# Mutational analysis of a minibinder against a putative pre-16S rRNA nuclease

The target is a putative pre-16S rRNA nuclease from a Bacteroidota bacterium, possibly a single domain of it. The binder is a 67-residue miniprotein.

Target sequence: MGRVLALDYGKKRVGVAVSDPLQMIAQQLATLSPTEVWYFLDDYFAREEVDLVLIGYPVQTNGKGGSEALRYINPFIEKFLKRYPHIPLRQVDERFTSKIAQRLLIEGGFSRTQRQDKGRIDRLSAAIILQEYLNAKKS

Starting binder: MSRRERILRLIAENPEIFERIIPDDETYLVVIYSVGQFIKASPSSEERRRAARLYRRLHRRLRRRLA

Here is the predicted structure of the unmutated complex.
């Protein structure tokens, strides 16, 4: 059994989270640039068994993705599928993940300075995406 | 009992082991979030009460870690 990896893919920054090999707990891993993510994935897939990659996909209230998001997320998906044909990629709803991350930091007692760290938000958002997937799994 | 419910029970019964396996405060938040989602989804009032006690305990521990 391998890990599940989640990407909170943004225009400037990509939050990365990964599960344990038993697929129980999501752990934040890194915040990377869109360019850095390719080097990271090449290296990580060479070292670790990954069963599935999740990518956050913004969905508008009417059920359609925003045009700005499609301009950078869709090319990434296309390139991912060509580069890693044996690793499944699944799009997941992430419309409110950043707000959930901010709320959790406030409720957890994180300082204002800690909550203003955009990299922290991105990593935590990726971990939330991943943990929701893991929580929905049965057995 | 689901696998997830079994894990939450083990965490509640062994909080010191839980802290050893959670590597950072952000990951700790993700676990607290998961417990919160379990509370919202559970049909059993007894399970909700147990999970609510766990949720408050984990929050208290996190705040002490950050203090």
């Amino acid at each position: 059994m391998g890990r599940v990896l989640a990407l909170d893919y943004g225009k400037k920054r990509v939050g990365v989270a990964v599960s344990d090999p038993l697929q129980m707990i999501a752990q934040q891993l890194a915040t990377l640039s869109p360019t850095e993510v390719w080097y990271f994935l090449d290296d990580y897939f060479a070292r670790e068994e990954v069963d599935l990659v999740l990518i956050g996909y913004p969905v508008q209230t009417n059920g359609k993705g925003g045009s700005e998001a499609l301009r950078y997320i869709n090319p990434f998906i296309e390139k991912f599928l060509k580069r890693y044909p044996h690793i499944p990629l699944r799009q997941v709803d992430e419309r409110f993940t950043s707000k959930i991350a901010q709320r959790l930091l406030i409720e957890g007692g994180f300082s204002r300075t800690q909550r203003q760290d955009k990299g922290r938000i991105d990593r935590l958002s990726a971990a939330i995406i991943l943990q929701e997937y893991l929580n929905a799994k049965k057995s | 009992m689901s696998r997830r419910e079994r894990i939450l029970r083990l965490i509640a019964e062994n909080p010191e082991i839980f802290e050893r396996i959670i590597p950072d405060d952000e990951t700790y938040l993700v676990v607290i979030y998961s417990v919160g989602q379990f509370i919202k989804a559970s049909p059993s009032s007894e399970e909700r009460r147990r999970a609510a006690r766990l949720y408050r305990r984990l929050h208290r521990r996190l705040r002490r870690r950050l203090a």

The target's site comprises a loop and strand from Asp20 to Gln28, together with helical and loop residues between Arg103 and Asn135. All structures and binding outcomes are computer predictions, not laboratory measurements. Each variant is compared with the parent sequence, the best design up to that point. The starting binder has no reliably modelled position on the target.

## 1. Position 25

With proline in place of Asp25, the design is predicted to be a better binder. It now adopts a defined pose, with Pro25 against the target's Phe110. Proline may help by stiffening the binder's loop and removing a charge beside an aromatic ring. This variant becomes the parent sequence.

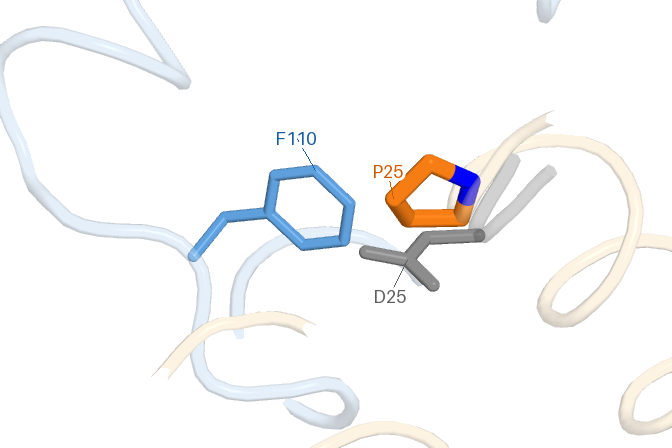
Proline in place of Asp25 near Phe110, with the old side chain gray, the new one orange and target residues blue. Dashes in these pictures mark polar contacts in a single prediction; some don't hold up in repeat predictions, and the text doesn't count them.

## 2. Positions 4, 33 and 63

The variant with methionine in place of Arg4, arginine in place of Tyr33 and tyrosine in place of Arg63 ranks far below the parent for predicted binding. No reliable pose remains. In the parent, Tyr33 lies against the target's Ile100, Leu104 and Glu132, hydrogen bonding to the last. Arg4 rests on the target's Asn135, and Arg63 only grazes its Gly108. Tyr33 seems the costliest loss, but this variant cannot separate the mutations.

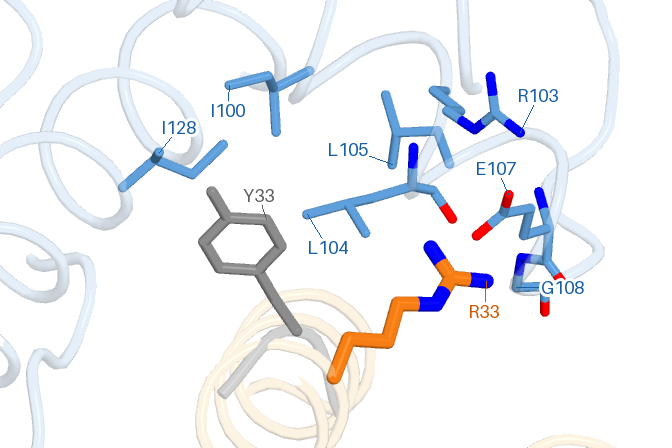
Arginine in place of Tyr33, overlaid on the parent's pose near target Ile100, Leu104 and Ile128.

## 3. Positions 26 and 31

If the binder acquires asparagine in place of Glu26 and leucine in place of Val31, the complex is expected to be far less stable. The model no longer places it confidently. The parent's Glu26, a loop residue, forms a salt bridge with the target's Arg120, hydrogen bonds to its Gln28 and lies against its Phe110. Neutral asparagine cannot form that salt bridge. Val31 scarcely meets the target's Ile25, though the larger leucine may also contribute.

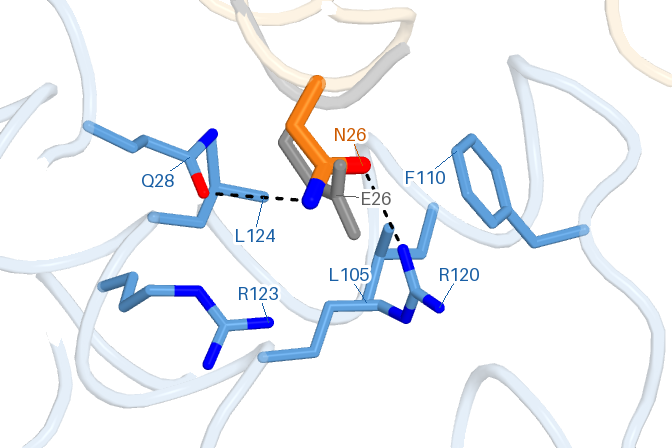
Asparagine in place of Glu26, with target Gln28, Phe110 and Arg120.

## 4. Position 33

Introducing only arginine in place of Tyr33 greatly loosens the binder's predicted grip. This mutation in the third helix is therefore enough to abolish the defined pose. A flexible, charged side chain is probably a poor substitute for an aromatic ring against the target's hydrophobic Ile100 and Leu104.

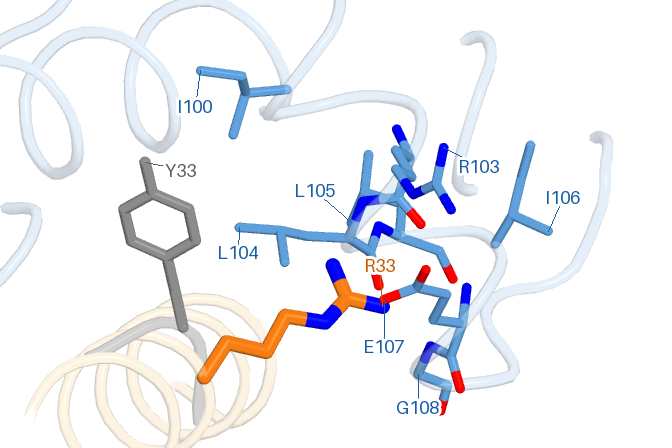
Arginine in place of Tyr33, superimposed on the parent's pose beside target Ile100 and Leu104.

## 5. Position 26

Alanine in place of Glu26 makes for a worse binder in the prediction. The pose again becomes uncertain. Alanine can neither pair with the target's Arg120 nor hydrogen bond to its Gln28 through the side chain, which suggests that the glutamate helps anchor the loop.

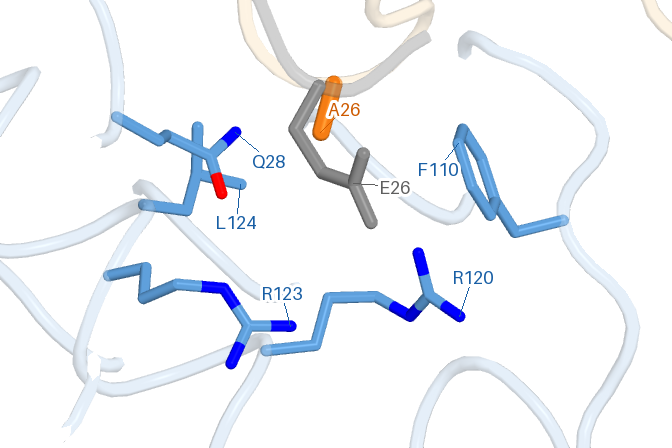
Alanine in place of Glu26, with target Gln28, Phe110 and Arg120.

## 6. Position 3

Benchmarked against the parent, the variant with lysine in place of Arg3 ranks about equally for predicted binding. Arg3, in the first helix, hydrogen bonds to the backbone of the target's Leu22 and Gln23 but sits near its like-charged Lys137. Lysine gives up those bonds, stays against the target's Met24 and reaches its Ser139. Gains and losses may cancel, and the parent is kept.

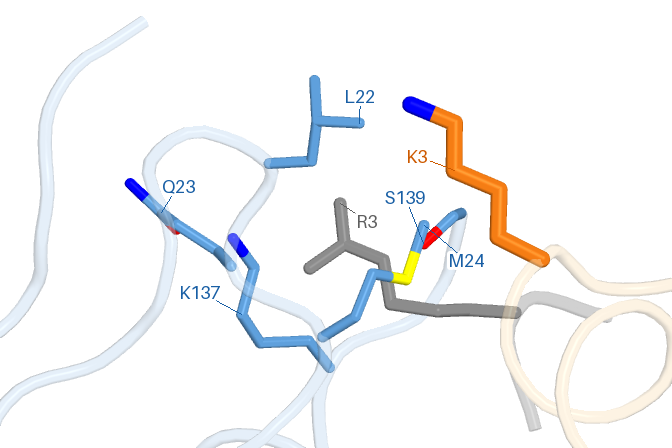
Lysine in place of Arg3, near target Leu22, Gln23, Met24, Lys137 and Ser139.

## 7. Positions 4, 29 and 30

With lysine in place of Arg4, arginine in place of Leu29 and glutamine in place of Val30, the modelled complex is far less stable. It has no dependable pose. In the parent, Leu29 nestles against the target's Leu104, Leu105 and Phe110, while Val30 meets its Gln131 and Arg4 its Asn135. A charge in Leu29's hydrophobic patch is a plausible cause, although no mutation is isolated here.

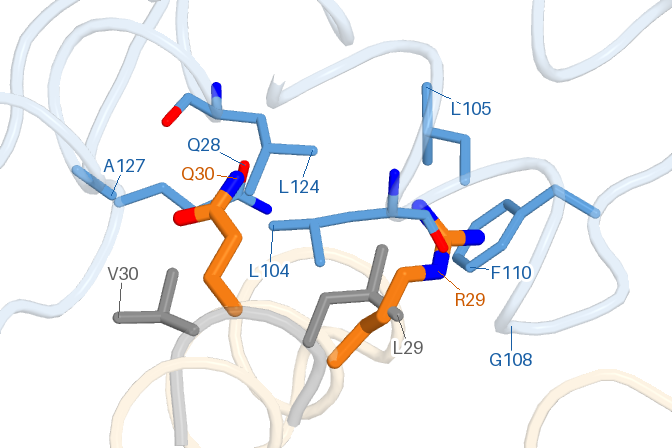
Arginine in place of Leu29 and glutamine in place of Val30, overlaid on the parent's pose near target Leu104, Leu105, Phe110 and Ala127.

## 8. Position 4

Grafting leucine in place of Arg4 onto the parent leaves its predicted grip essentially unchanged. Leucine rests on the target's Asn135 as arginine does, and the binder's Arg3 gains contact with the target's Ser139. Position 4 apparently needs no positive charge. The mutation is not retained.

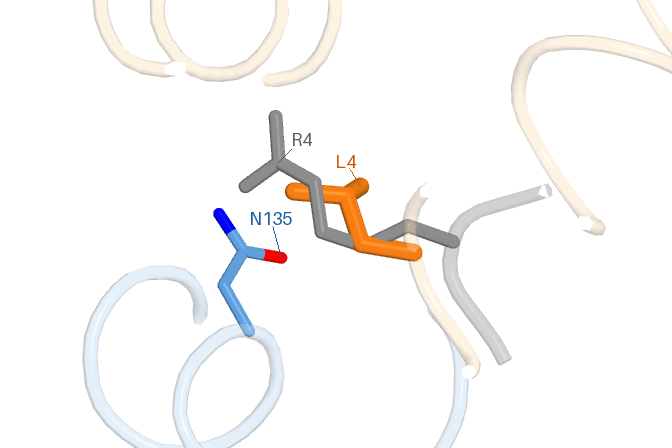
Leucine in place of Arg4, beside target Asn135.

## 9. Positions 3 and 4

Asparagine in place of Arg3 with valine in place of Arg4 makes for a far better predicted binder. Asn3 hydrogen bonds to the target's Met24 backbone and to Asn135, and lies against its Leu134. Val4 only brushes that asparagine. The binder's Arg6 now bonds to the target's Leu22 backbone, while Thr27 and His59 lose contact they had with the target's Gln27 and Glu107.

A short, neutral side chain at position 3 may suit the site by hydrogen bonding without repelling the target's Lys137, but neither mutation is tested alone. Both enter the parent sequence.

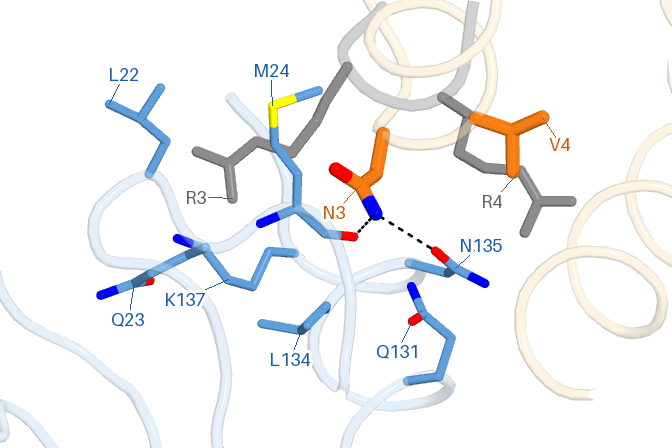
Asparagine in place of Arg3 and valine in place of Arg4, with target Met24, Leu134, Asn135 and Lys137.

## 10. Positions 33 and 62

The variant with valine in place of Tyr33 and arginine in place of Leu62 ranks far lower for computed binding than the new parent. It cannot be placed with confidence. Valine lacks tyrosine's reach across the target's Ile100 and Leu104, and its hydroxyl for Glu132. Arginine adds charge where Leu62, in the fourth helix, covers the target's Gly108. Either could be responsible.

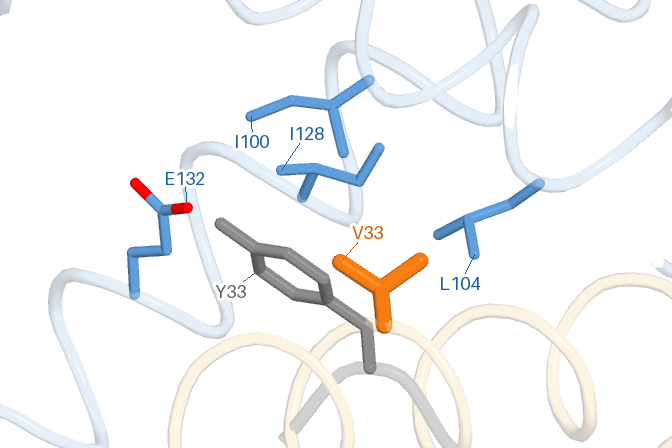
Valine in place of Tyr33, with target Ile100, Leu104, Ile128 and Glu132.

## 11. Position 27

Given aspartate in place of Thr27, the complex is expected to be about as stable as before. Threonine only skims the target's Ile25, Ala26 and Gln27, whereas aspartate lies against that glutamine and hydrogen bonds to the target's Gln28. The binder's Ile21, Pro23 and Pro25 each lose contact, which may offset the gain. The parent stands.

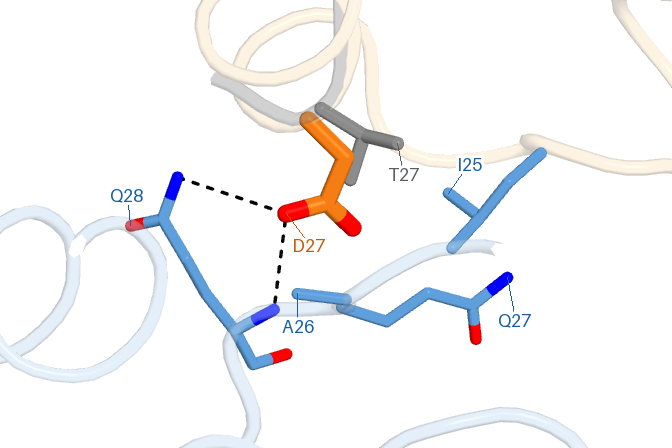
Aspartate in place of Thr27, alongside target Ile25 to Gln28.

## 12. Positions 29 and 59

Introducing alanine in place of Leu29 and arginine in place of His59 sharply loosens the modelled grip. The pose is no longer defined. Alanine is probably too small to cover the target's Leu104, Leu105 and Phe110. His59 has only marginal contact with the target's Glu107, so the loss of Leu29 is the likelier, though unproven, cause.

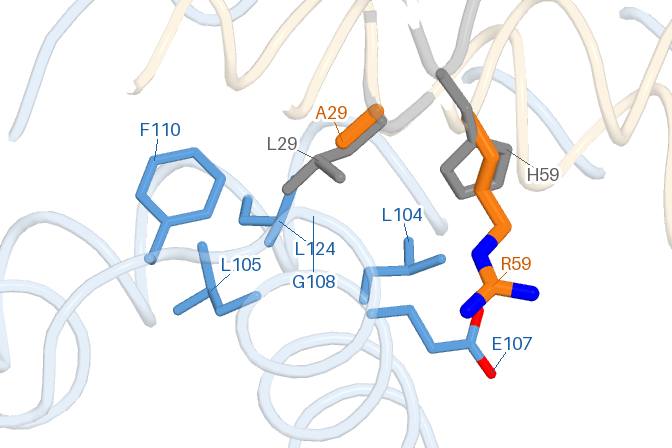
Alanine in place of Leu29 and arginine in place of His59, with target Leu104, Leu105, Glu107 and Phe110.

## 13. Position 33

On the current parent, arginine in place of Tyr33 makes for a far worse predicted binder. As in variant 4, no reliable pose survives. The changes in the first helix evidently do not compensate for losing the ring against the target's Ile100 and Leu104.

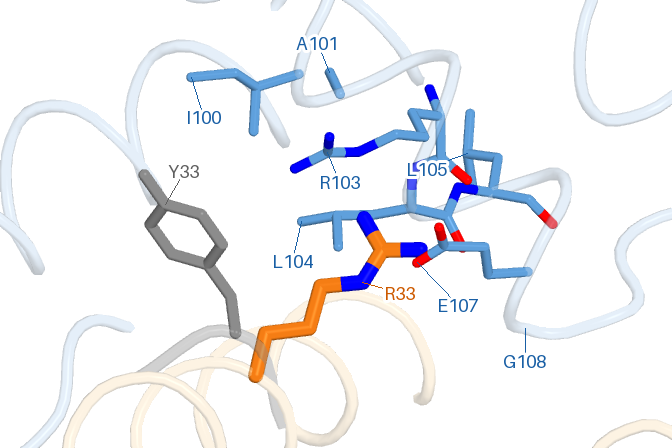
Arginine in place of Tyr33, laid over the parent's pose near target Ile100 and Leu104.

## 14. Position 22

The variant with leucine in place of Ile22 ranks below the parent for predicted binding. Ile22, in a loop, has no consistent contact with the target, and leucine just grazes the target's Ile25. The contacts do not explain the decline.

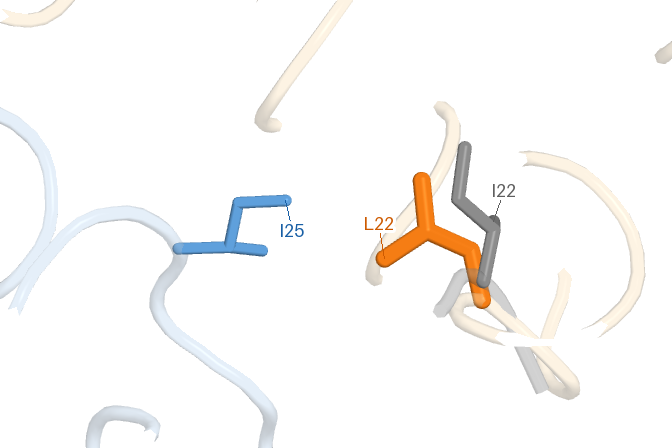
Leucine in place of Ile22, near target Ile25.

## 15. Position 21

If the binder takes leucine in place of Ile21, the computed stability of the complex stays about the same. Both side chains, in the second helix, lie against the target's Ile25, and Leu21 adds a backbone hydrogen bond to its Gln27. The binder's Phe18 and Ile22 also gain contact with the target's Ile25, while Pro25 and Tyr33 lose some packing. Either hydrophobic residue seems adequate, and Ile21 stays.

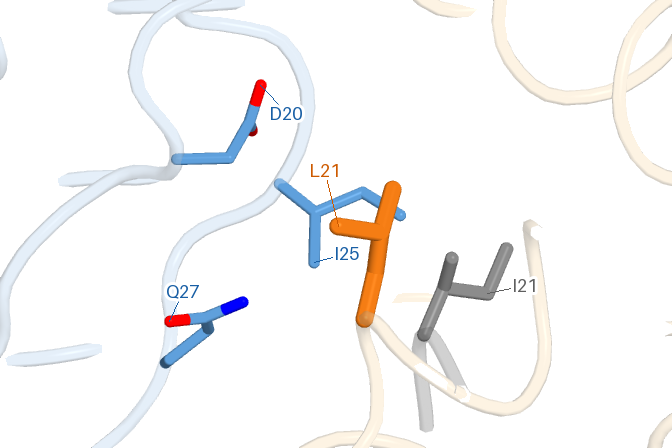
Leucine in place of Ile21, with target Asp20, Ile25 and Gln27.

## 16. Positions 27, 31 and 59

Grafting on aspartate in place of Thr27, threonine in place of Val31 and arginine in place of His59 greatly improves the predicted grip. Asp27 settles against the target's Gln28, Thr31 lightly touches its Ile25 and Gln131, and Arg59 makes no lasting contact. Elsewhere, the binder's Phe18 meets the target's Ile25, and the Ile21 backbone bonds to the target's Gln27. Glu26 loses its hydrogen bond to the target's Gln28.

These modest changes do not readily explain so large a gain. Asp27 alone makes little difference in variant 11, so the other mutations or the combination presumably matter. All three are carried forward.

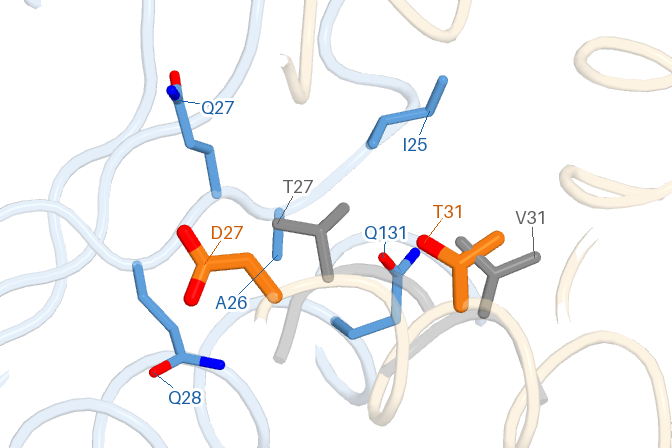
Aspartate in place of Thr27 and threonine in place of Val31, with target Ile25, Gln27, Gln28 and Gln131.

## 17. Position 29

Valine in place of Leu29 makes for a worse binder in the model. Leucine contacts the target's Leu104, Leu105, Phe110 and Leu124, whereas valine reaches only the last two. Hydrophobic character alone seems insufficient without leucine's length, and the mutation is dropped.

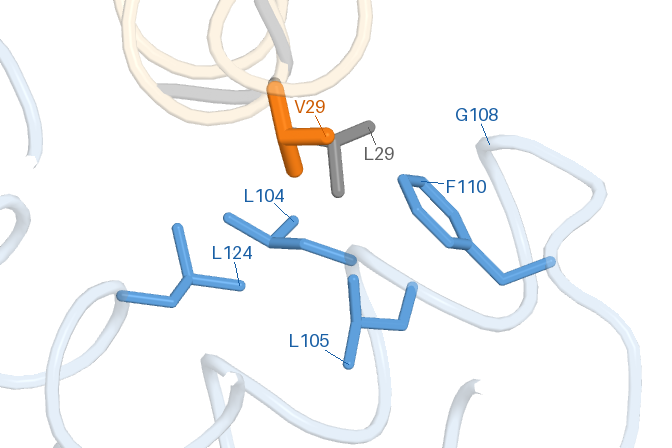
Valine in place of Leu29, with target Leu104, Leu105, Phe110 and Leu124.

## The best design

Variant 16 is best overall, with a confidently modelled interface and far better predicted binding than the start. It carries the mutations to Asn3, Val4, Pro25, Asp27, Thr31 and Arg59.

Final binder: MSNVERILRLIAENPEIFERIIPDPEDYLVTIYSVGQFIKASPSSEERRRAARLYRRLRRRLRRRLA

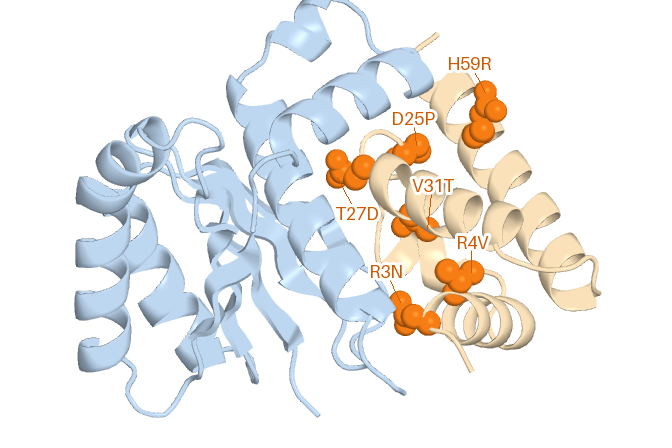
The whole final complex, with the target pale blue, the binder pale orange and side chains that differ from the start as orange spheres.

## What the target wants

The predictions favor a hydrophobic center: leucine at binder position 29 against the target's Leu104, Leu105, Phe110 and Leu124, and tyrosine at 33 against its Leu104. Beside this, they favor glutamate at 26, paired with the target's Arg120, and proline over aspartate at 25. Asparagine at 3, hydrogen bonding to the target's Met24 and Asn135, is favored in combination with valine at 4, as is the Asp27, Thr31 and Arg59 set.

In the final model, the binder's Ile7, Leu10, Phe18, Ile21 and Ile22 cover the target's Met24 and Ile25. Val30 lies against the target's Ala127, Ile128 and Gln131, and Leu62 and Leu66 against its Gly108 to Phe110 loop. Most of these contacts are not tested individually.

The predictions argue against arginine at 33, a shorter side chain at 29, loss of the glutamate at 26 and leucine at 22. Added polar contacts do not by themselves ensure better predicted binding.